The site on this acyl-CoA thioesterase from Halobacteria posed a mixed chemical problem. A binder had to meet a strand with backbone groups available for hydrogen bonding, a neighbouring patch of aromatic side chains, and charges of both signs around them.

Target sequence: MFTHTVTARFEDIDYAGRVFYGRLFNYVHVAEEEWFDEMGYPIPKLDEELGVLFPIAHAEGDFRGPIELGDDVEVQVGVDSIGTKSFDVRALAHNVTNGYEAFEIELTRVCLSTREPGTTVEIPDEFRTALEAHEWD

Starting minibinder, 88 residues: SKLKVISFTVEKDGDSVEAKVIAEKATQLEDVDFALQEAQKRGWLGDKDRELVFTIVGEDTITTLPILYEKIGPDEVKISVDITIEVN

Predicted starting complex, target first:
């Protein structure tokens, strides 16, 4: 698992004084980018060296409590499951300031070839091994 | 990094609304954020469950976003999105 902390900023806040749901998907996106960097597979490397990208085919979120200006949020990301041509990411966000689970987001990422556009391919073995090292318990 | 609306479908009575937007440059989760923000501006994310479909037309892509919005309680919602990208 990988953990990323974000502080809710004024630009994230809607008219109700809360971080809007759409922005919360972006908190997970930032955590994923940092996570891929940490595991040694930044997105450019996946494309340039392995000839693949992992677009999202499905996203879902359970939004259980507010995040307000100045709240600190801890986002944990990890692999939920690994298929032949796809994997699922589970993100769990804790509102540290207020002491509750703010949201849970699940993403399904599909392995596409950058060498044969529009083609789904199997996850390269070296990246599969890296994903297996970051599964949720 | 801003999306443009190229079409706007009048909300159907009840449960489904369609809209189309033009995306200049966005990641997939930025597209989801944009679609949800536009739905919020139009009052589509209130106290009722909703099925929304956004189509975002980029320079080389068409992204389709069917969104299911479920209002569970005062501070709890569920949102699911399918993301389909067609490359021209």
């Amino acid at each position: 698992m990988f953990t990323h902390t974000v502080t809710a900023r004024f630009e994230d806040i809607d008219y109700a004084g809360r971080v809007f749901y759409g922005r919360l998907f972006n908190y997970v996106h930032v955590a994923e980018e940092e996570w891929f960097d940490e595991m040694g597979y930044p997105i450019p490397k996946l494309d340039e060296e392995l000839g693949v990208l992992f677009p999202i085919a499905h996203a879902e979120g359970d939004f259980r409590g507010p995040i307000e200006l100045g709240d600190d949020v801890e986002v944990q990301v990890g692999v939920d499951s690994i298929g032949t041509k796809s994997f699922d990411v589970r993100a769990l966000a804790h509102n540290v300031t207020n002491g509750y689970e703010a949201f849970e987001i699940e993403l399904t990422r599909v392995c596409l070839s950058t060498r044969e556009p529009g083609t789904t391919v199997e996850i390269p073995d070296e990246f599969r091994t890296a994903l297996e090292a970051h599964e949720w318990d | 990094s801003k999306l443009k609306v190229i079409s706007f479908t009048v909300e159907k009575d009840g449960d489904s609304v369609e809209a189309k937007v033009i995306a200049e440059k966005a990641t997939q989760l930025e597209d989801v954020d944009f679609a949800l923000q536009e739905a919020q501006k139009r009052g589509w994310l209130g106290d009722k469950d909703r099925e929304l479909v956004f189509t975002i037309v980029g320079e080389d892509t068409i992204t389709t976003l069917p969104i299911l919005y479920e209002k569970i309680g005062p501070d709890e919602v569920k949102i699911s999105v399918d993301i389909t990208i067609e490359v021209n």

All structures and binding effects described here came from computational prediction, not from experiment.

In the starting model, the binder's fifth strand paired with target residues A57 to F63, while its first helix lay across target F20, G22, R23 and F25. Each mutant was built on, and compared with, the best design so far, called the working design.

## V32L and L36Q

For binding to the target, V32L with L36Q was predicted to be very harmful. In the binder's helix, V32 had touched target F25, and L36 target F20, G22 and F25. The mutant could not be placed reliably; crowding or added polarity on this aromatic patch may have been responsible.

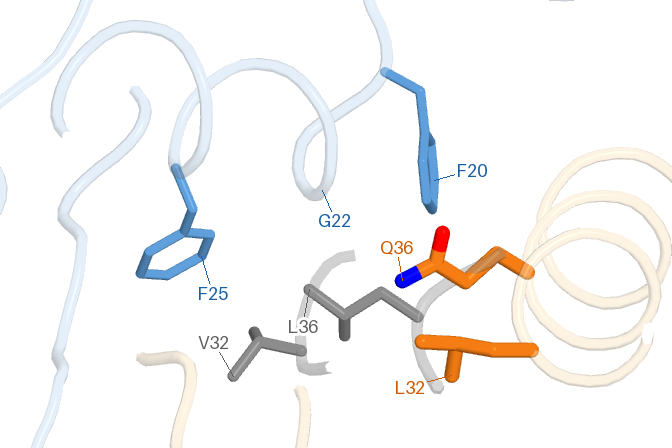
V32L and L36Q overlaid on the earlier pose, with old side chains gray, new ones orange, and target F20, G22 and F25 blue. Only one of the repeated predictions is pictured each time, with dashes for its possible hydrogen bonds; the text counts only contacts that most of the models share.

## D82W and I83Y

The D82W, I83Y mutant had reduced predicted affinity. On the binder's strand, Y83 kept the contacts with target I56 and A57, but W82 merely rested against target H58, to which aspartate had hydrogen-bonded. Binder V81 also lost its backbone bond to H58, suggesting that aromatic bulk was a poor exchange for these polar links.

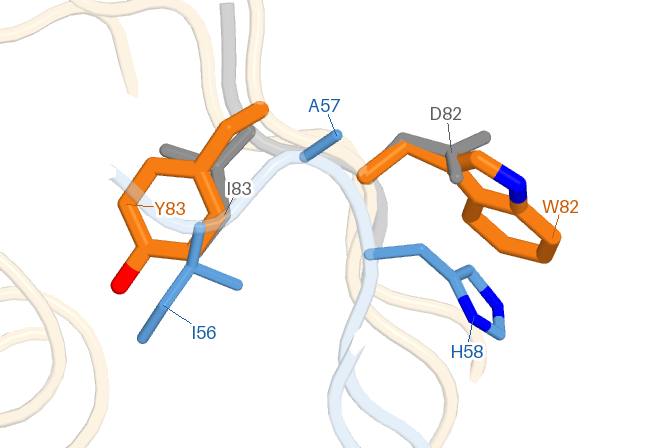
D82W and I83Y beside target I56, A57 and H58.

## K78G and D82Q

With K78G and D82Q, the binder was expected to bind far worse. K78 had lain against target D62, and D82 had bonded to target H58. No trustworthy pose emerged, perhaps partly because flexible glycine tends to destabilize strands.

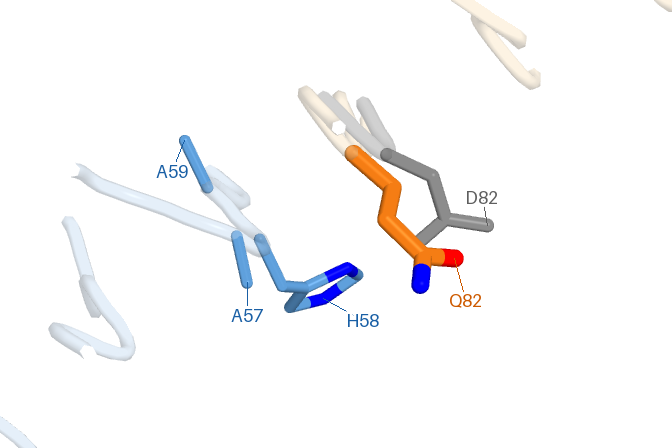
D82Q overlaid on the earlier pose, near target A57, H58 and A59.

## D75Y and S80R

D75Y with S80R was very harmful to modelled binding. The substitutions removed a loop carboxylate paired with target R18 and enlarged a strand residue touching target E60. Without a dependable pose, the cause remained unclear.

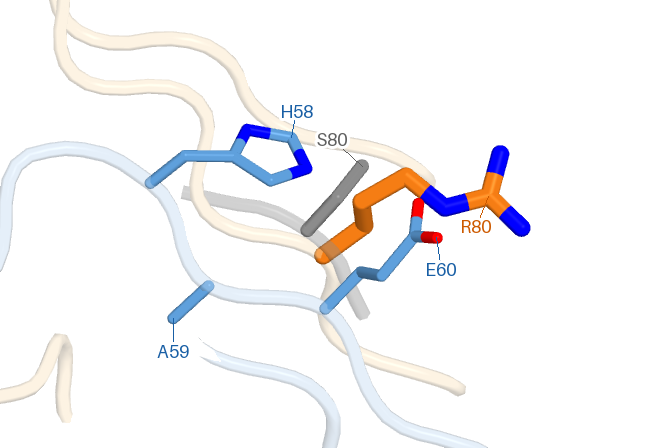
S80R near target H58, A59 and E60.

## D33E and E51K

The D33E, E51K mutant had enhanced predicted affinity and became the working design. In the helix, the longer E33 kept the salt bridge to target R23 but gave up the hydrogen bond to its backbone. Position 51, on the binder's third strand, had no steady target contact before or after. Binder I83 gained contact with target H58 while other contacts lapsed, so the interface offered no clear explanation.

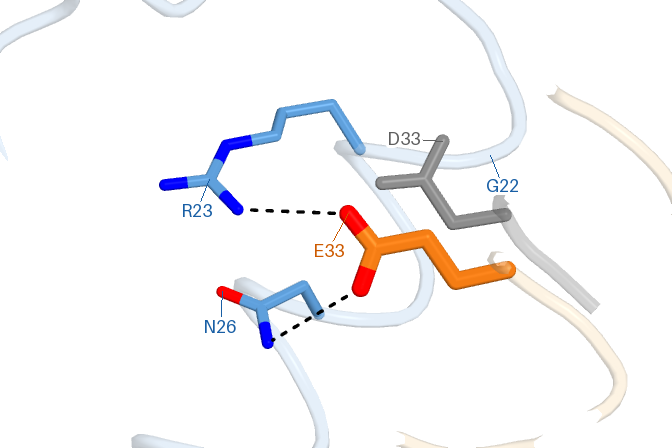
D33E beside target G22, R23 and N26.

## D31M and Q40R

With D31M and Q40R, the binder was predicted to bind better, and both helix substitutions were carried forward. R40 stayed against target F20 and turned glutamine's hydrogen bond with target D14 into a salt bridge. Arginine plausibly suited this spot by combining a long chain for the ring with a charge for the acid. M31 made no steady contact, though an indirect contribution remained possible.

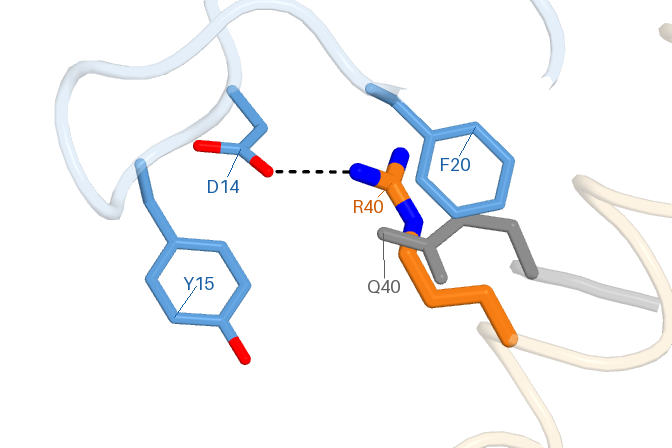
Q40R beside target D14, Y15 and F20.

## L45M and V81F

L45M with V81F was beneficial for computed binding, and both joined the working design. From its loop, M45 reached target Y21 as well as F20. F81 preserved the strand's backbone bonds and added side-chain contact with target F25 and A59, while binder L29 moved from target F25 and I56 to N26. Fuller coverage of the aromatic patch probably helped.

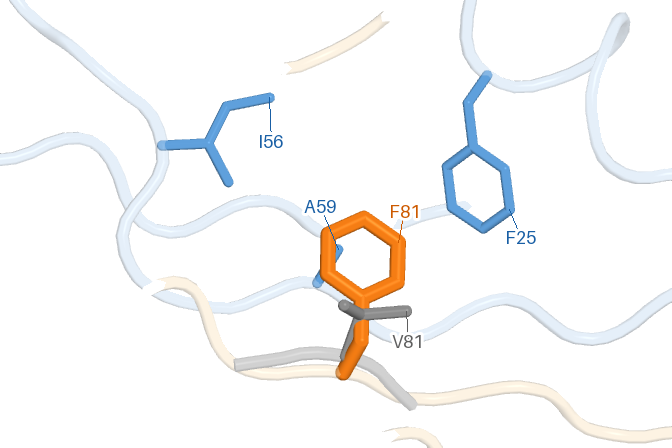
V81F beside target F25, I56 and A59.

## D75A and E76Q

The D75A, E76Q mutant was about neutral for predicted affinity and was not kept. Loop position 75 only grazed the target with either residue. On the strand, Q76 replaced an unfavorable charge pairing with target D62 by a hydrogen bond, but surrendered the salt bridge to target R64. These effects may have cancelled.

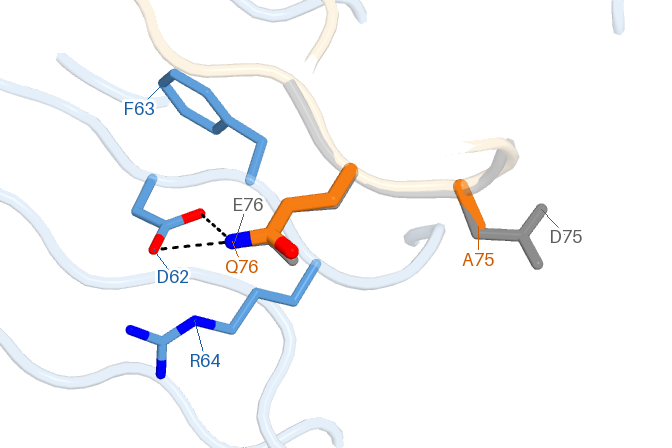
D75A and E76Q near target D62, F63 and R64.

## R40V and E76M

With R40V and E76M, the binder was expected to bind worse. V40 still touched target F20, and M76 target R64, but the salt bridges to target D14 and R64 were gone. Binder L36 and M45 also lost contacts on the aromatic patch, so both charge pairing and packing may have suffered.

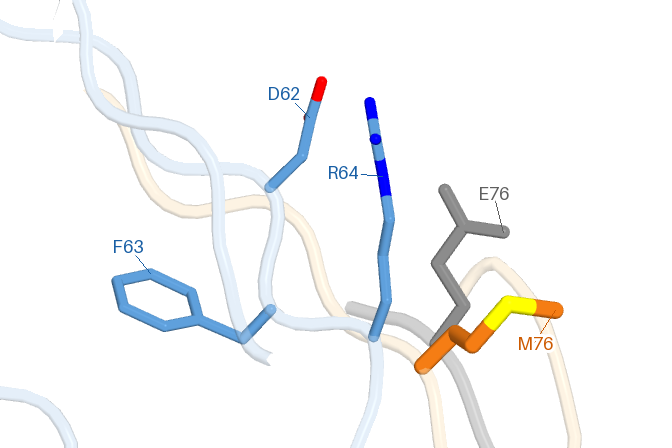
E76M near target D62, F63 and R64.

## E76Y and I79N

E76Y with I79N was very harmful to predicted binding, and no reliable complex resulted. E76 had paired with target R64, while I79 had sat against target Y21 and F63. Polar asparagine was probably a poor partner for those rings, although its effect was not isolated.

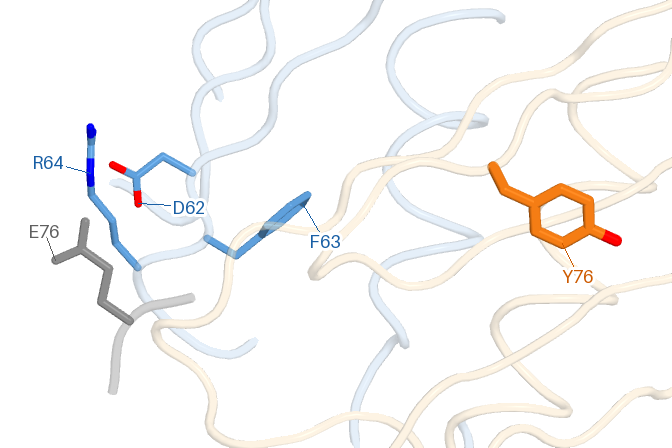
E76Y overlaid on the earlier pose, near target D62, F63 and R64.

## E76Q and F81V

The E76Q, F81V mutant had reduced computed affinity. Q76 again traded its salt bridge for a hydrogen bond to target D62. V81 kept the backbone bonds but lost the packing against target F25 and A59. Since E76Q had been tolerated alongside D75A, the missing ring was the likelier cause.

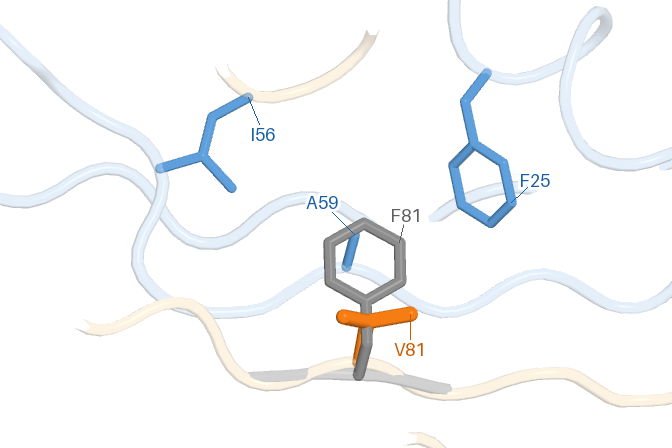
F81V beside target F25, I56 and A59.

## L29N and D82A

With L29N and D82A, the binder was predicted to bind worse. In the helix, N29 retained contact with target H29 but not N26. Alanine at binder position 82 could not supply the side-chain hydrogen bond to target H58. Either loss could have mattered.

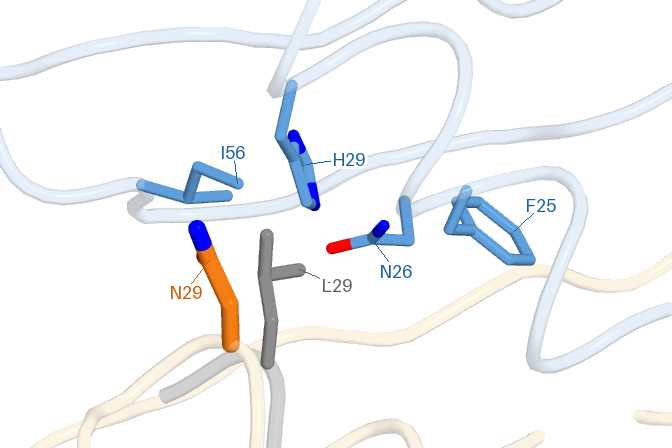
L29N near target F25, N26, H29 and I56.

## R40H and D82F

For modelled binding, R40H with D82F was very harmful. The shorter, mostly neutral H40 touched target F20 but formed no salt bridge with D14. F82 leaned on target H58 without hydrogen bonding, and binder F81 lost its backbone bond there. At both sites, a ring apparently failed to replace a polar partnership.

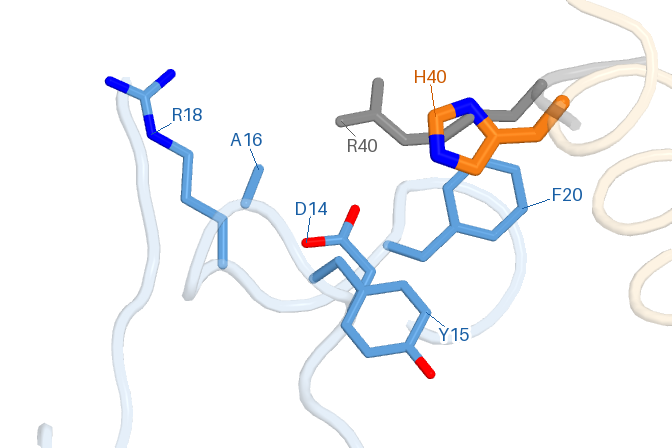
R40H near target D14, Y15, A16, R18 and F20.

## E76G and D82Y

The E76G, D82Y mutant had sharply reduced predicted affinity and no credible placement. It removed the acids that had engaged target R64 and H58 near opposite ends of the paired strand, which glycine may also have loosened.

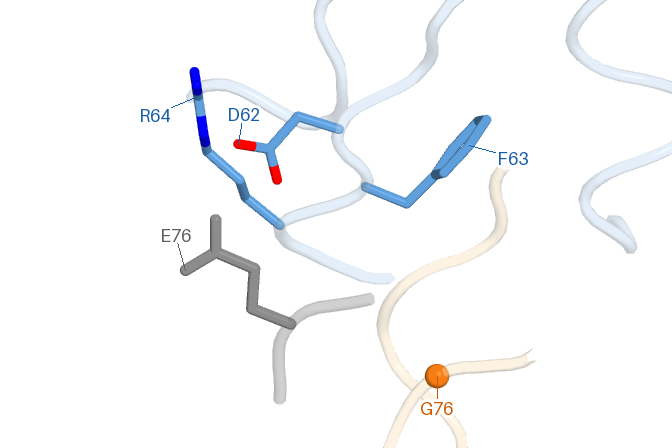
E76G overlaid on the earlier pose, near target D62, F63 and R64.

## V77S and D82G

With V77S and D82G, the binder was expected to bind far worse. S77 kept its backbone bond to target F63 and hydrogen-bonded to target Y21, but no longer packed against F63. G82 hardly reached target H58. The new hydrogen bond apparently could not offset these losses along the strand.

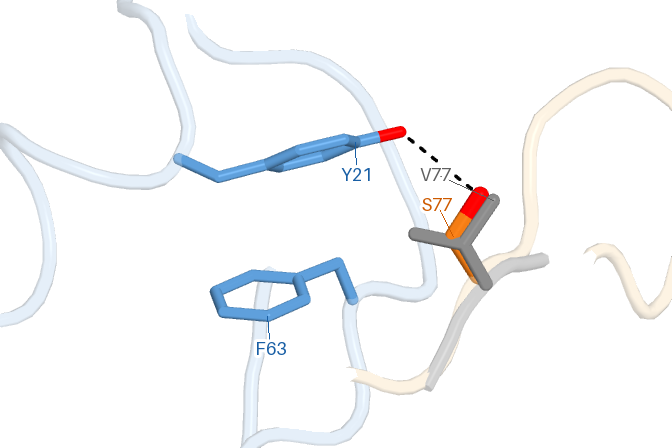
V77S beside target Y21 and F63.

## V77L and D82R

V77L with D82R was very harmful to computed binding, and the binder shifted on the target. L77 lost the packing against target Y21 and F63 and the backbone bond to F63. R82 touched target E60 instead of bonding to H58. Changing both ends of the strand may have disturbed its alignment.

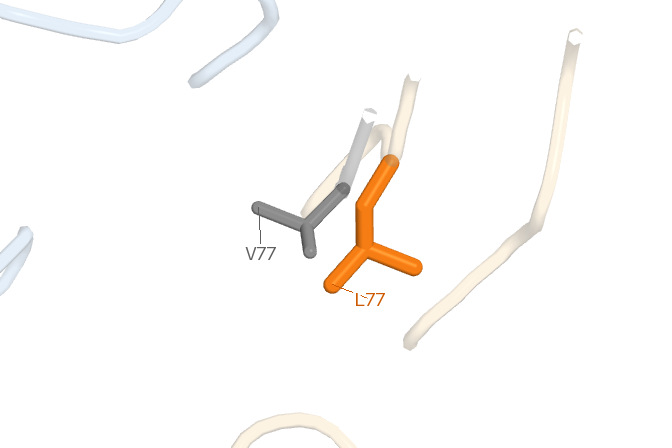
V77L, with the old binder overlaid on the new pose.

## Q28R and E33K

The Q28R, E33K mutant had greatly reduced predicted affinity. In the helix, R28 kept the hydrogen bond to the backbone of target I56 but lost its packing there. E33 had formed a salt bridge with target R23 and a hydrogen bond with N26; K33 lost both and put a positive charge beside R23. Repulsion was a likely contributor.

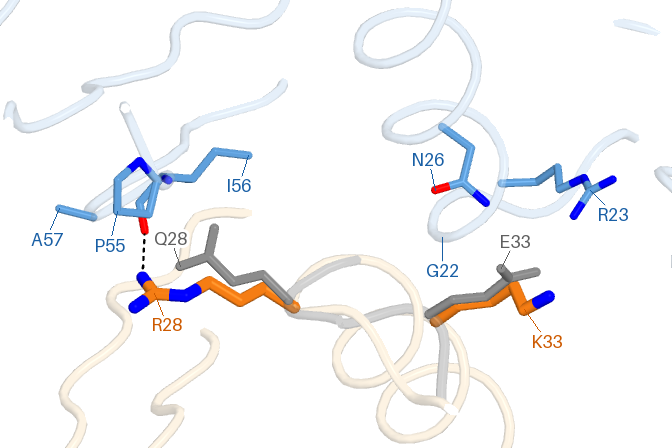
Q28R and E33K near target R23, N26, P55 and I56.

## D75N and F81A

With D75N and F81A, the binder was predicted to bind worse. N75 remained at the fringe of the interface. A81, like valine, held the backbone bonds without packing against target F25 and A59. Binder L29 returned to target F25 and I56, but seemingly could not make up for the ring.

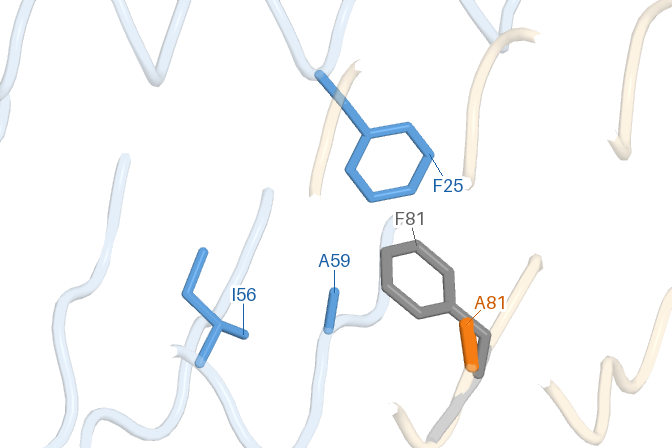
F81A beside target F25, I56 and A59.

## E33D and V77L

E33D with V77L was very harmful to modelled binding. The shorter D33 bonded to the backbone of target R23 but lost the salt bridge and the hydrogen bond to target N26. L77 kept valine's contacts this time, while binder L36 and M45 lost touch with target F25 and Y21, respectively. Aspartate had formed that salt bridge in the starting design, so length alone did not explain the large drop.

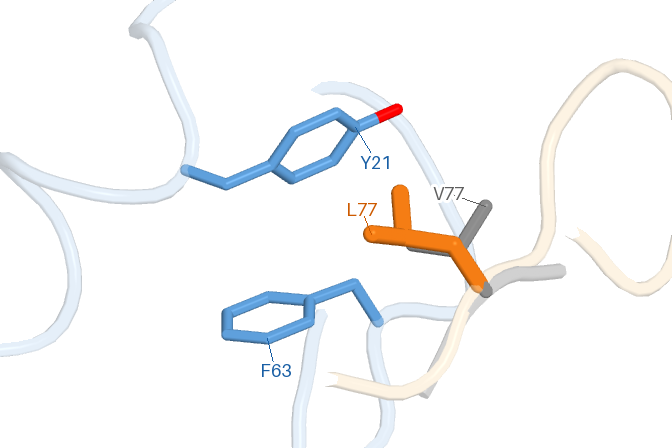
V77L beside target Y21 and F63.

## What the predictions favored

The best design carried D31M, D33E, Q40R, L45M, E51K and V81F, and was predicted to bind far better than the start, with a confidently modelled interface.

Final sequence: SKLKVISFTVEKDGDSVEAKVIAEKATQLEMVEFALQEARKRGWMGDKDRKLVFTIVGEDTITTLPILYEKIGPDEVKISFDITIEVN

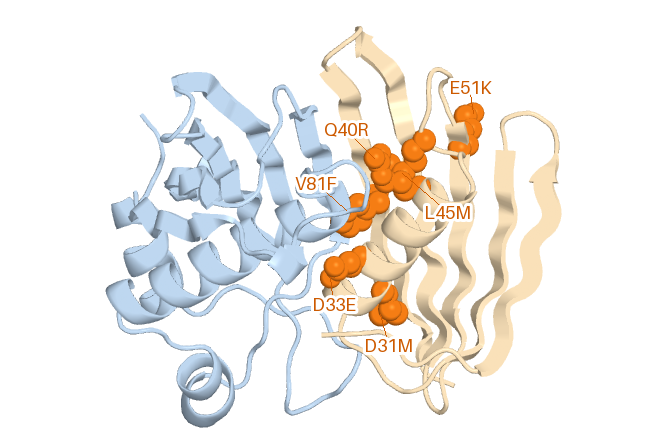
The final complex, with the target pale blue, the binder pale orange, and side chains that differ from the start as orange spheres.

The predictions favored a binder strand paired with the target's backbone and presenting hydrophobic side chains: V77 and I79 against target Y21 and F63, and the F81 ring against target F25 and A59. Binder L36 and M45 extended this cover over target F20.

Around that core, they favored glutamate at binder position 33 for target R23, arginine at 40 for target D14, and aspartate at 82 for target H58. Every mutant replacing D82 fared worse, though each carried a second substitution. Binder positions 75 and 76 tolerated alanine and glutamine together.

Because substitutions came in pairs, individual preferences remained inferences. On that evidence, the things to avoid were glycine in the paired strand, polar replacements for the hydrophobic residues on the aromatic patch, small side chains at binder position 81, and a positive charge facing target R23.